A tryptophan on a β-strand is the most distinctive residue of this site on a bacterial VOC family protein. Around it lie phenylalanines, leucines and loops carrying both acidic and basic side chains. The binder was a nanobody, and all the structures and binding changes described here came from computation, not from experiment.

Target sequence: MLKLDHFGFVTKDLEKCVRFYEACLAPLGLKLTERGDGFALFGTDPKSPFLWVGTLRPETWTDQHGPGRSPLHMAFSTTDRAEVDAFHQRGLAAGGRDNGAPGPRVGAYKYYAAFLLDPDGNNIEACVREM

Starting nanobody: QVQLQESGGGLVQAGGSLRLSCATSTHSLSTYTMAWFRQAPGKEREFVAVLLRGFRAGDYANSVKNRFTISRDNAKNTVYLQMNSLKPEDTAVYYCAAKEAIYGVFRPEFYDNWGQGTQVTVSS

Backbone model:
Amino acid sequence: MLKLDHFGFVTKDLEKCVRFYEACLAPLGLKLTERGDGFALFGTDPKSPFLWVGTLRPETWTDQHGPGRSPLHMAFSTTDRAEVDAFHQRGLAAGGRDNGAPGPRVGAYKYYAAFLLDPDGNNIEACVREM
Amino acid sequence: QVQLQESGGGLVQAGGSLRLSCATSTHSLSTYTMAWFRQAPGKEREFVAVLLRGFRAGDYANSVKNRFTISRDNAKNTVYLQMNSLKPEDTAVYYCAAKEAIYGVFRPEFYDNWGQGTQVTVSS
Repeated sequence: MLKLDHFGFVTKDLEKCVRFYEACLAPLGLKLTERGDGFALFGTDPKSPFLWVGTLRPETWTDQHGPGRSPLHMAFSTTDRAEVDAFHQRGLAAGGRDNGAPGPRVGAYKYYAAFLLDPDGNNIEACVREM
Repeated sequence: QVQLQESGGGLVQAGGSLRLSCATSTHSLSTYTMAWFRQAPGKEREFVAVLLRGFRAGDYANSVKNRFTISRDNAKNTVYLQMNSLKPEDTAVYYCAAKEAIYGVFRPEFYDNWGQGTQVTVSS
């Protein structure tokens, strides 16, 4: 089964970014597994990295690239409304900005979701599909 | 499979400088995350510096920050550790290590490819 194995992005402020993600991802079962001065990794354990965030400049970047210049949207799925609620509450407490309170949503399918802006302006979502 | 060889160790007085080299003839180091570790007598191997594949700036242990610099010269297929303002506490065998991933980089048990080590001795 194909799935996203891991993801990464560059941040303007690693300390703020780590504080935010450590808080909001803990209810979803992800934790800080590795931290240097220039990057951090989140995963379920040290051998299962999922999210890389850092301030190190990739060699492939040109002068058209920069942290936060193309804000991304990333959604974490779960089967539990309480985890969505905790994601949002803890993320707000850790420097995130509200971008949609936990609640039922209707689109191509019914789901329950919450949205936060991270320190770089990325739109981060936790959601559970309700079918 | 990567056969790493360190060089450049020696005896130096406190406050001095040394540059360690790590090279191989078997692989291109440009596609590897490269790290330096050190081991003092009676202690476990400890992280010193790492240069992630795909990046030009390194990450460092707090004890060596602003004194040591890791760098890579792709034309010479060599990784360097420039050690300035050396202290007696820097005395150790220094090891070069390599891996292809950009994670699991601070812990020696996550590296499979090691050099034989080079001794650095800093006298007071």

Numbering runs sequentially along each chain and follows no antibody scheme. At the start, the binder's CDR2 lay against target Trp52 and the loop from Leu56 to Glu59, while CDR3 reached target Glu34, Phe39 and Leu41. Each step was made on the best design so far, called the parent.

## Step 1: Gly54Tyr and Ile102Leu

In CDR2, Gly54 shared a backbone hydrogen bond with target Glu59, and in CDR3, Ile102 rested against target Trp52. Replacing both was predicted to be deleterious, so the parent stayed. Tyr54 kept the backbone bond, but Leu102 left the tryptophan and only grazed target Phe39 and Leu41. Isoleucine's branching may fit this spot better, although the pair did not separate the two effects.

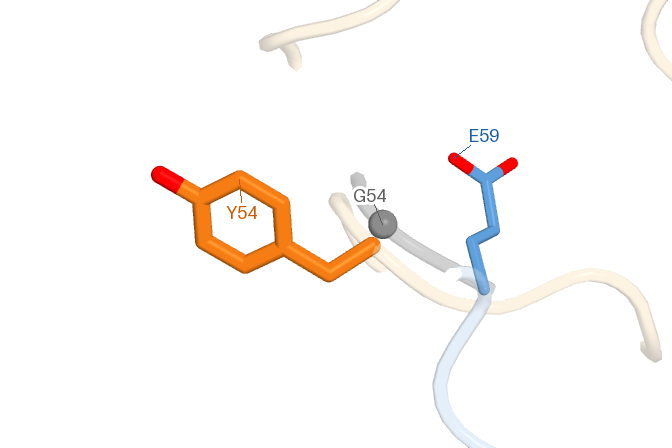
Gly54Tyr beside target Glu59, with the old side chain gray, the new one orange and the target's residues blue. The close-ups each come from a single predicted structure, whose polar contacts are dashed; the text follows the consensus of the predictions, so the two can differ.

## Step 2: Gly54Lys and Phe106Ala

Gly54, the backbone partner of target Glu59, was changed along with CDR3's Phe106, which covered target Glu34, Arg35, Gly36 and Phe39 and hydrogen-bonded to Glu34 through its backbone. The combination was predicted to be strongly deleterious and was dropped. No reliable binding pose emerged. Lost hydrophobic cover over target Phe39 is a plausible cause, but the lysine could have contributed.

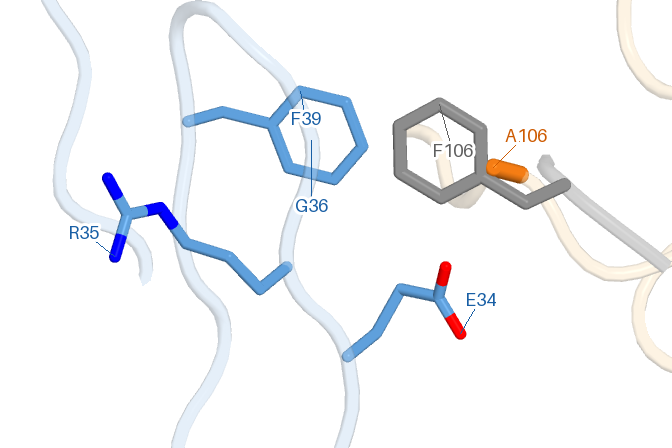
Phe106Ala with target Glu34, Arg35, Gly36 and Phe39.

## Step 3: Leu52Asp

Leu52 of CDR2 sat among target Phe39, Trp52 and Leu56. Aspartate here was predicted to be strongly deleterious, and leucine was retained. The variant could not be placed on the target with confidence. A carboxylate in this greasy cluster would probably have to shed its water without gaining a polar partner.

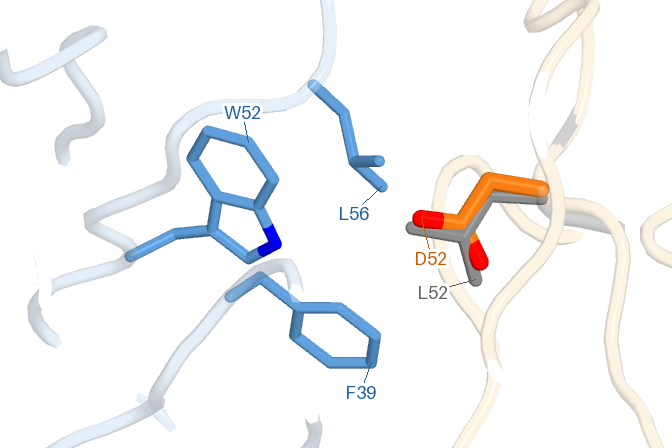
Leu52Asp laid onto the parent's pose, with target Phe39, Trp52 and Leu56.

## Step 4: Gly54Tyr and Tyr103Arg

Gly54Tyr, opposite target Glu59, now came with a replacement of CDR3's Tyr103, which leaned on target Leu41 and Pro49. Together they were predicted to be beneficial, and both entered the parent.

Arg103 hydrogen-bonded to the backbone of target Pro46, Lys47 and Ser48 and lay against Lys47 and Phe50, while Tyr54 kept the bond that glycine had made. Elsewhere, binder Ile102 gained contact with target Phe50, and binder Arg56 formed a backbone bond with target Arg57, bringing their positive charges close. Arginine can donate hydrogen bonds to several loop carbonyls at once, which may explain the gain, though it was never tested alone.

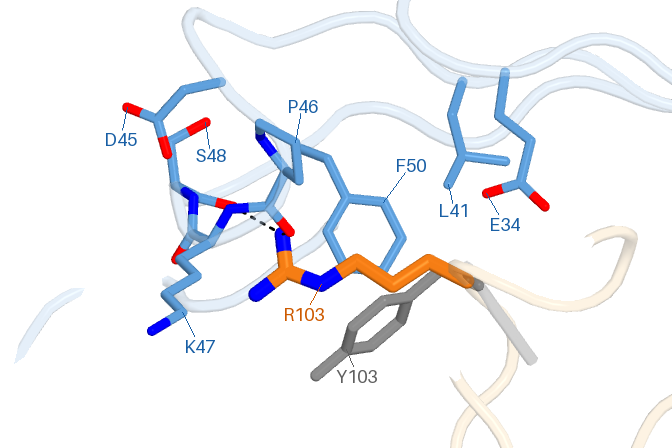
Tyr103Arg with target Leu41, Pro46, Lys47, Ser48 and Phe50.

## Step 5: Ser30Tyr and Ile102Gln

Ser30 in CDR1 had no lasting contact with the target, whereas Ile102 now touched target Phe50 and Trp52. This pair was predicted to be deleterious and was not kept. Tyr30 found no steady partner either, and Gln102 merely brushed target His6, Phe39 and Leu41. A salt bridge appeared between binder Arg72 and target Glu59, but it apparently could not offset the lost packing against the aromatic rings.

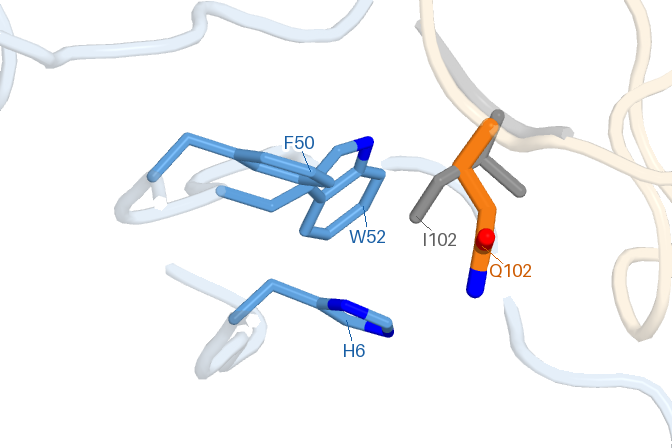
Ile102Gln with target His6, Phe50 and Trp52.

## Step 6: Leu52Tyr and Phe55Met

Both CDR2 residues contacted target Trp52 and Leu56, with Leu52 also reaching target Phe39, and Phe55 reaching target Arg57 and Pro58. The double replacement was predicted to be strongly deleterious, leaving the parent unchanged. There was no trustworthy pose to inspect. Tyrosine may have crowded the leucine's space, methionine may have been a poor substitute for a flat ring, or both.

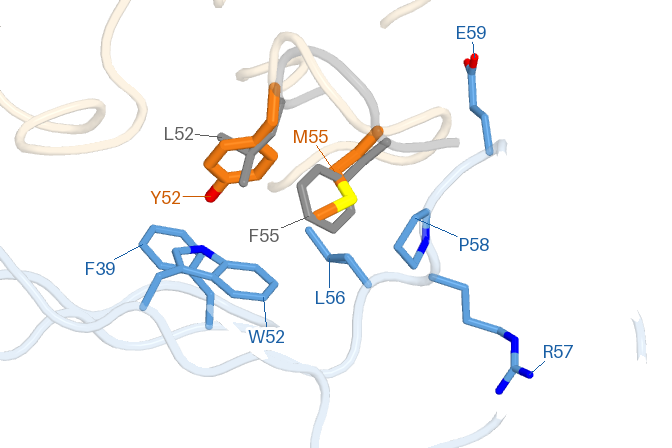
Leu52Tyr and Phe55Met with target Phe39, Trp52 and Leu56 through Glu59.

## Step 7: Phe55Val and Val105Tyr

Phe55 spanned target Trp52 and the loop beside it, and CDR3's Val105 bonded through its backbone to target Glu34. Changing them was predicted to be strongly deleterious, and neither replacement went forward. Again the pose was uncertain. Valine probably lacked the ring's reach, while tyrosine at 105 may have been too bulky.

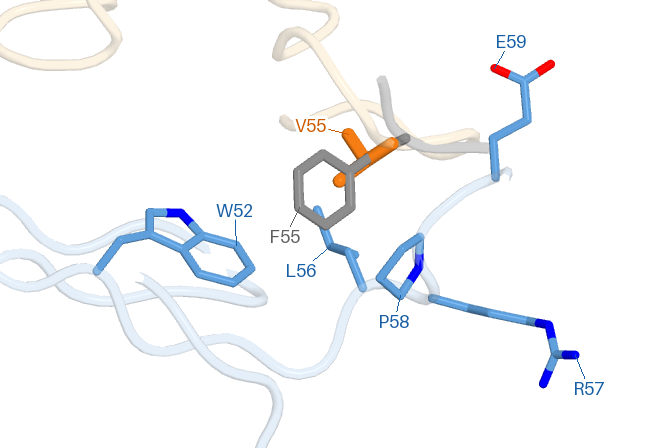
Phe55Val with target Trp52 and Leu56 through Glu59.

## Step 8: Arg56Tyr

Arg56 in CDR2 touched target Glu59 and paired backbones with target Arg57, close to that residue's like charge. Tyrosine was predicted to be deleterious, so arginine stayed. Tyr56 preserved the backbone pairing and the packing, removed the charge repulsion and even added a hydrogen bond to the backbone of target Glu59. The contacts do not explain this result.

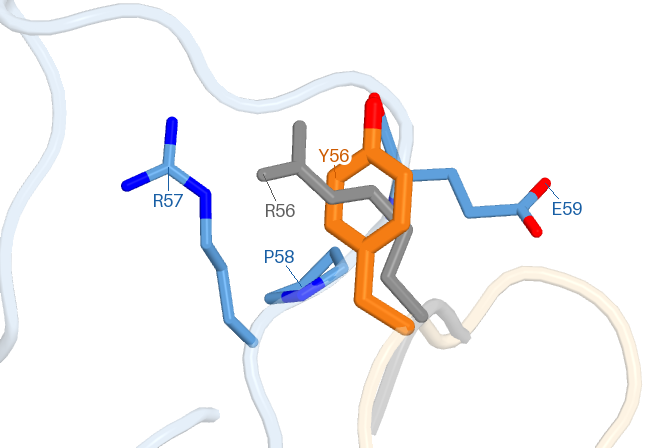
Arg56Tyr with target Arg57, Pro58 and Glu59.

## Step 9: Phe106Leu

The ring of Phe106 lay across target Glu34, Arg35, Gly36 and Phe39. Trimming it to leucine was predicted to be beneficial, and this variant became the parent. Leu106 contacted only target Phe39, against which binder Val105 also settled again. A smaller hydrophobe may have let CDR3 sit more snugly on that ring, which would matter more than touching many residues.

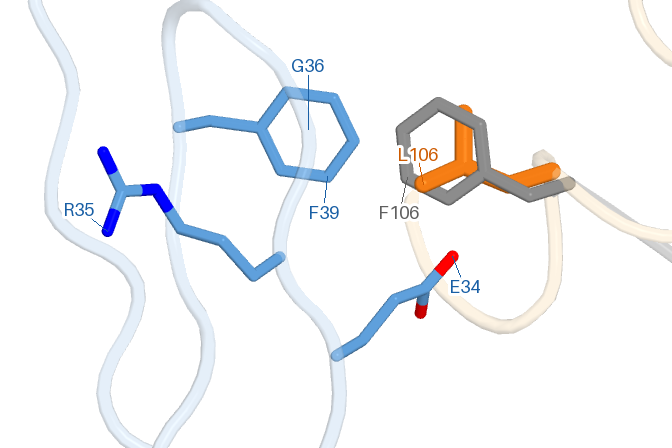
Phe106Leu with target Glu34, Arg35, Gly36 and Phe39.

## Step 10: Leu106Ser

The new Leu106, resting on target Phe39, was next exchanged for serine. That was predicted to be deleterious, and leucine remained. Ser106 lost the phenylalanine and made only glancing contact with target Glu34. As a single replacement, it suggests that this position needs enough nonpolar bulk to reach target Phe39.

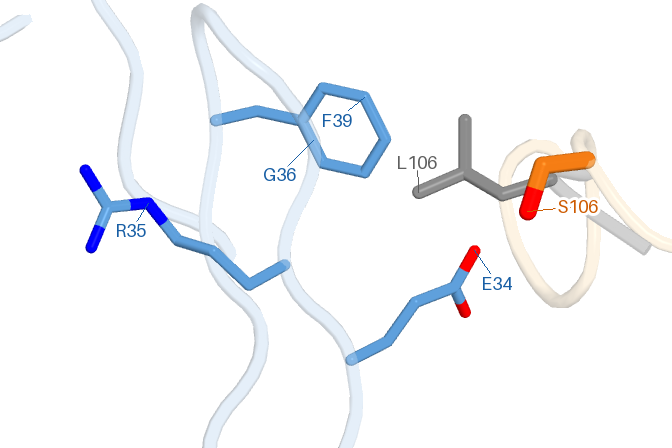
Leu106Ser with target Glu34, Arg35, Gly36 and Phe39.

## Step 11: Ala57Asp

Ala57 in CDR2 scarcely reached target Leu56 and Arg57. Aspartate was predicted to be beneficial and was carried forward. Asp57 packed against both residues, hydrogen-bonded to the backbone of target Arg57 and formed a salt bridge with its side chain, while binder Arg56 lost contact with target Glu59. Unlike at binder position 52, the carboxylate had complementary partners here, which likely accounts for the gain.

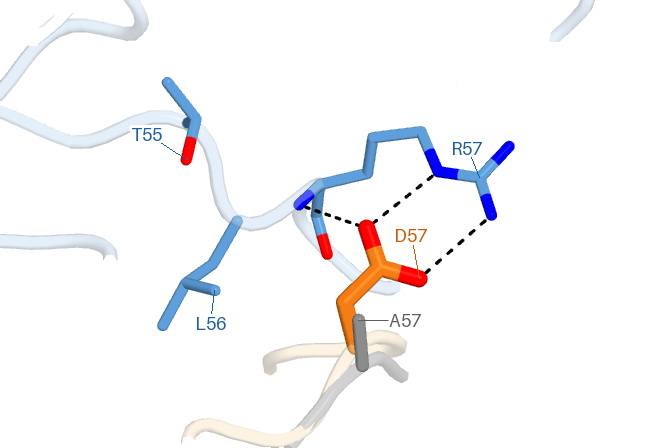
Ala57Asp with target Thr55, Leu56 and Arg57.

## Step 12: Tyr54Thr

Tyr54 held target Glu59 through a bond between their backbones. Threonine was predicted to be neutral, so the parent kept its tyrosine. Thr54 made the same bond, suggesting that the aromatic ring had added little.

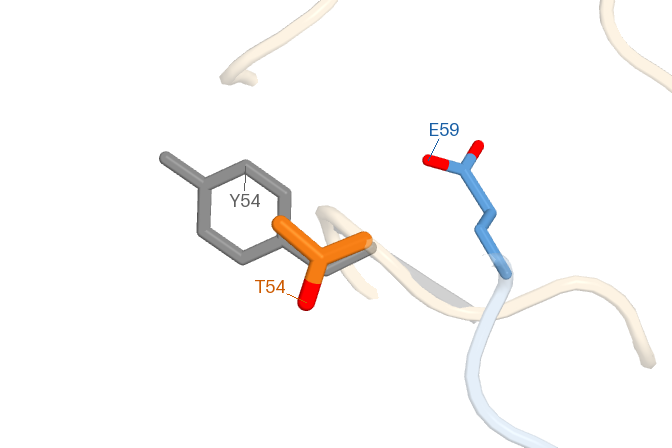
Tyr54Thr beside target Glu59.

## Step 13: Tyr54Arg

The same tyrosine, still bonded to the backbone of target Glu59, was changed to arginine. This too was predicted to be neutral and was not adopted. Arg54 kept the bond and lay against the glutamate without forming a salt bridge. The position seems to work mainly through its backbone.

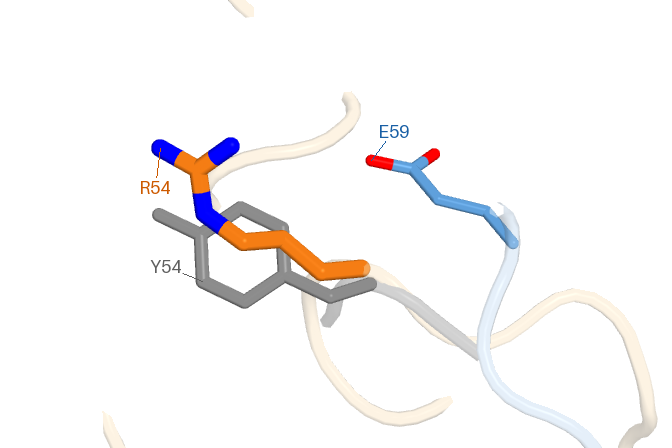
Tyr54Arg beside target Glu59.

## Step 14: Phe55Trp and Asp57His

Phe55 nestled against target Trp52, Leu56, Arg57 and Pro58, and Asp57 held the salt bridge to target Arg57. Their joint replacement was predicted to be strongly deleterious, and the parent stood.

Trp55 kept the ring's partners and added a hydrogen bond to the backbone of target Leu56. His57, however, lost both the salt bridge and the hydrogen bond and hardly met the loop. Binder Arg56 moved away from the charge of target Arg57 and back onto Glu59. Losing the aspartate's interactions is the most visible explanation, but strain from the larger ring cannot be excluded.

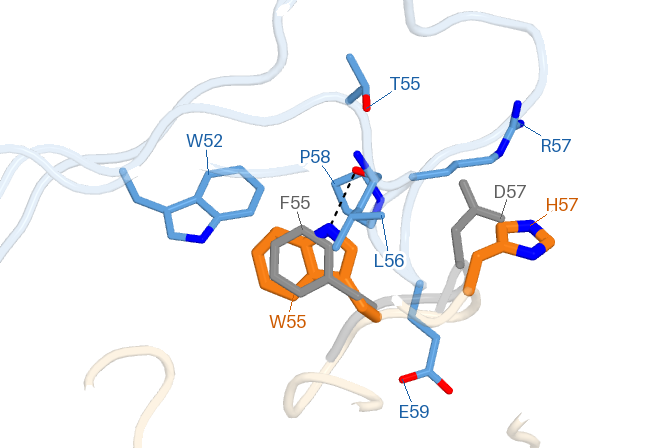
Phe55Trp and Asp57His with target Trp52 and Thr55 through Glu59.

## Step 15: Phe55Ala and Arg56Asp

Phe55 bridged target Trp52 and the adjacent loop, while Arg56 lay along target Arg57, bonded backbone to backbone. The pair was predicted to be deleterious and was discarded. Ala55 lost target Trp52 and Leu56 and only skimmed the rest of the loop. Asp56 kept the backbone bond and gained a salt bridge to target Arg57, but sat near the like charge of target Glu59. Binder Asp57 lost its own bridge, and binder Asp59 picked up contact with target Gly36. The variant seems to have traded one salt bridge for another while giving up aromatic packing.

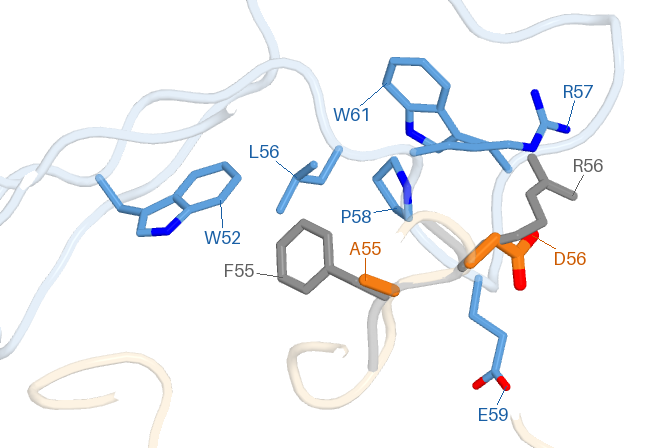
Phe55Ala and Arg56Asp with target Trp52, Leu56 through Glu59, and Trp61.

## What this target wants

The best design was the parent made in step 11, carrying Gly54Tyr, Ala57Asp, Tyr103Arg and Phe106Leu. Relative to the start, this set was predicted to be strongly beneficial, and its interface was modelled with confidence.

Final nanobody: QVQLQESGGGLVQAGGSLRLSCATSTHSLSTYTMAWFRQAPGKEREFVAVLLRYFRDGDYANSVKNRFTISRDNAKNTVYLQMNSLKPEDTAVYYCAAKEAIRGVLRPEFYDNWGQGTQVTVSS

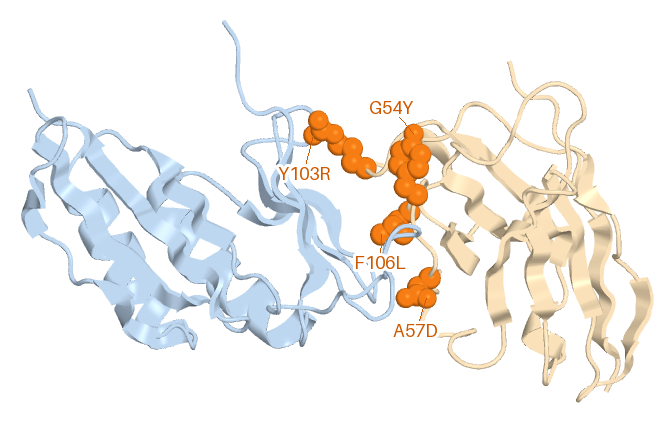
The whole final complex, with the target pale blue, the binder pale orange and the side chains that differ from the start as orange spheres.

The predictions favored a closely fitted hydrophobic center, with binder Leu52, Phe55 and Ile102 around target Trp52, and binder Val105 and Leu106 on target Phe39. At 106, leucine did better than either phenylalanine or serine. The case for Phe55, Ile102 and Val105 is less direct, because they were only ever replaced alongside another residue.

Around that center, the favored designs had polar groups with specific partners: binder Asp57 facing target Arg57, and binder Arg103 reaching the target backbone from Pro46 to Ser48. Binder position 54 accepted tyrosine, threonine or arginine, whereas 56 did better with arginine than with tyrosine. Binder Asp59 and Lys65 engaged target Asp37, and the backbone of binder Gly104 bonded to target Glu34, but these three were never varied.

The predictions argued against putting a carboxylate at binder position 52, stripping nonpolar bulk from the center, or giving up the Asp57 salt bridge. They also gave no reason to chase contacts for their own sake, since several variants gained a hydrogen bond or salt bridge and still fared worse than their parent.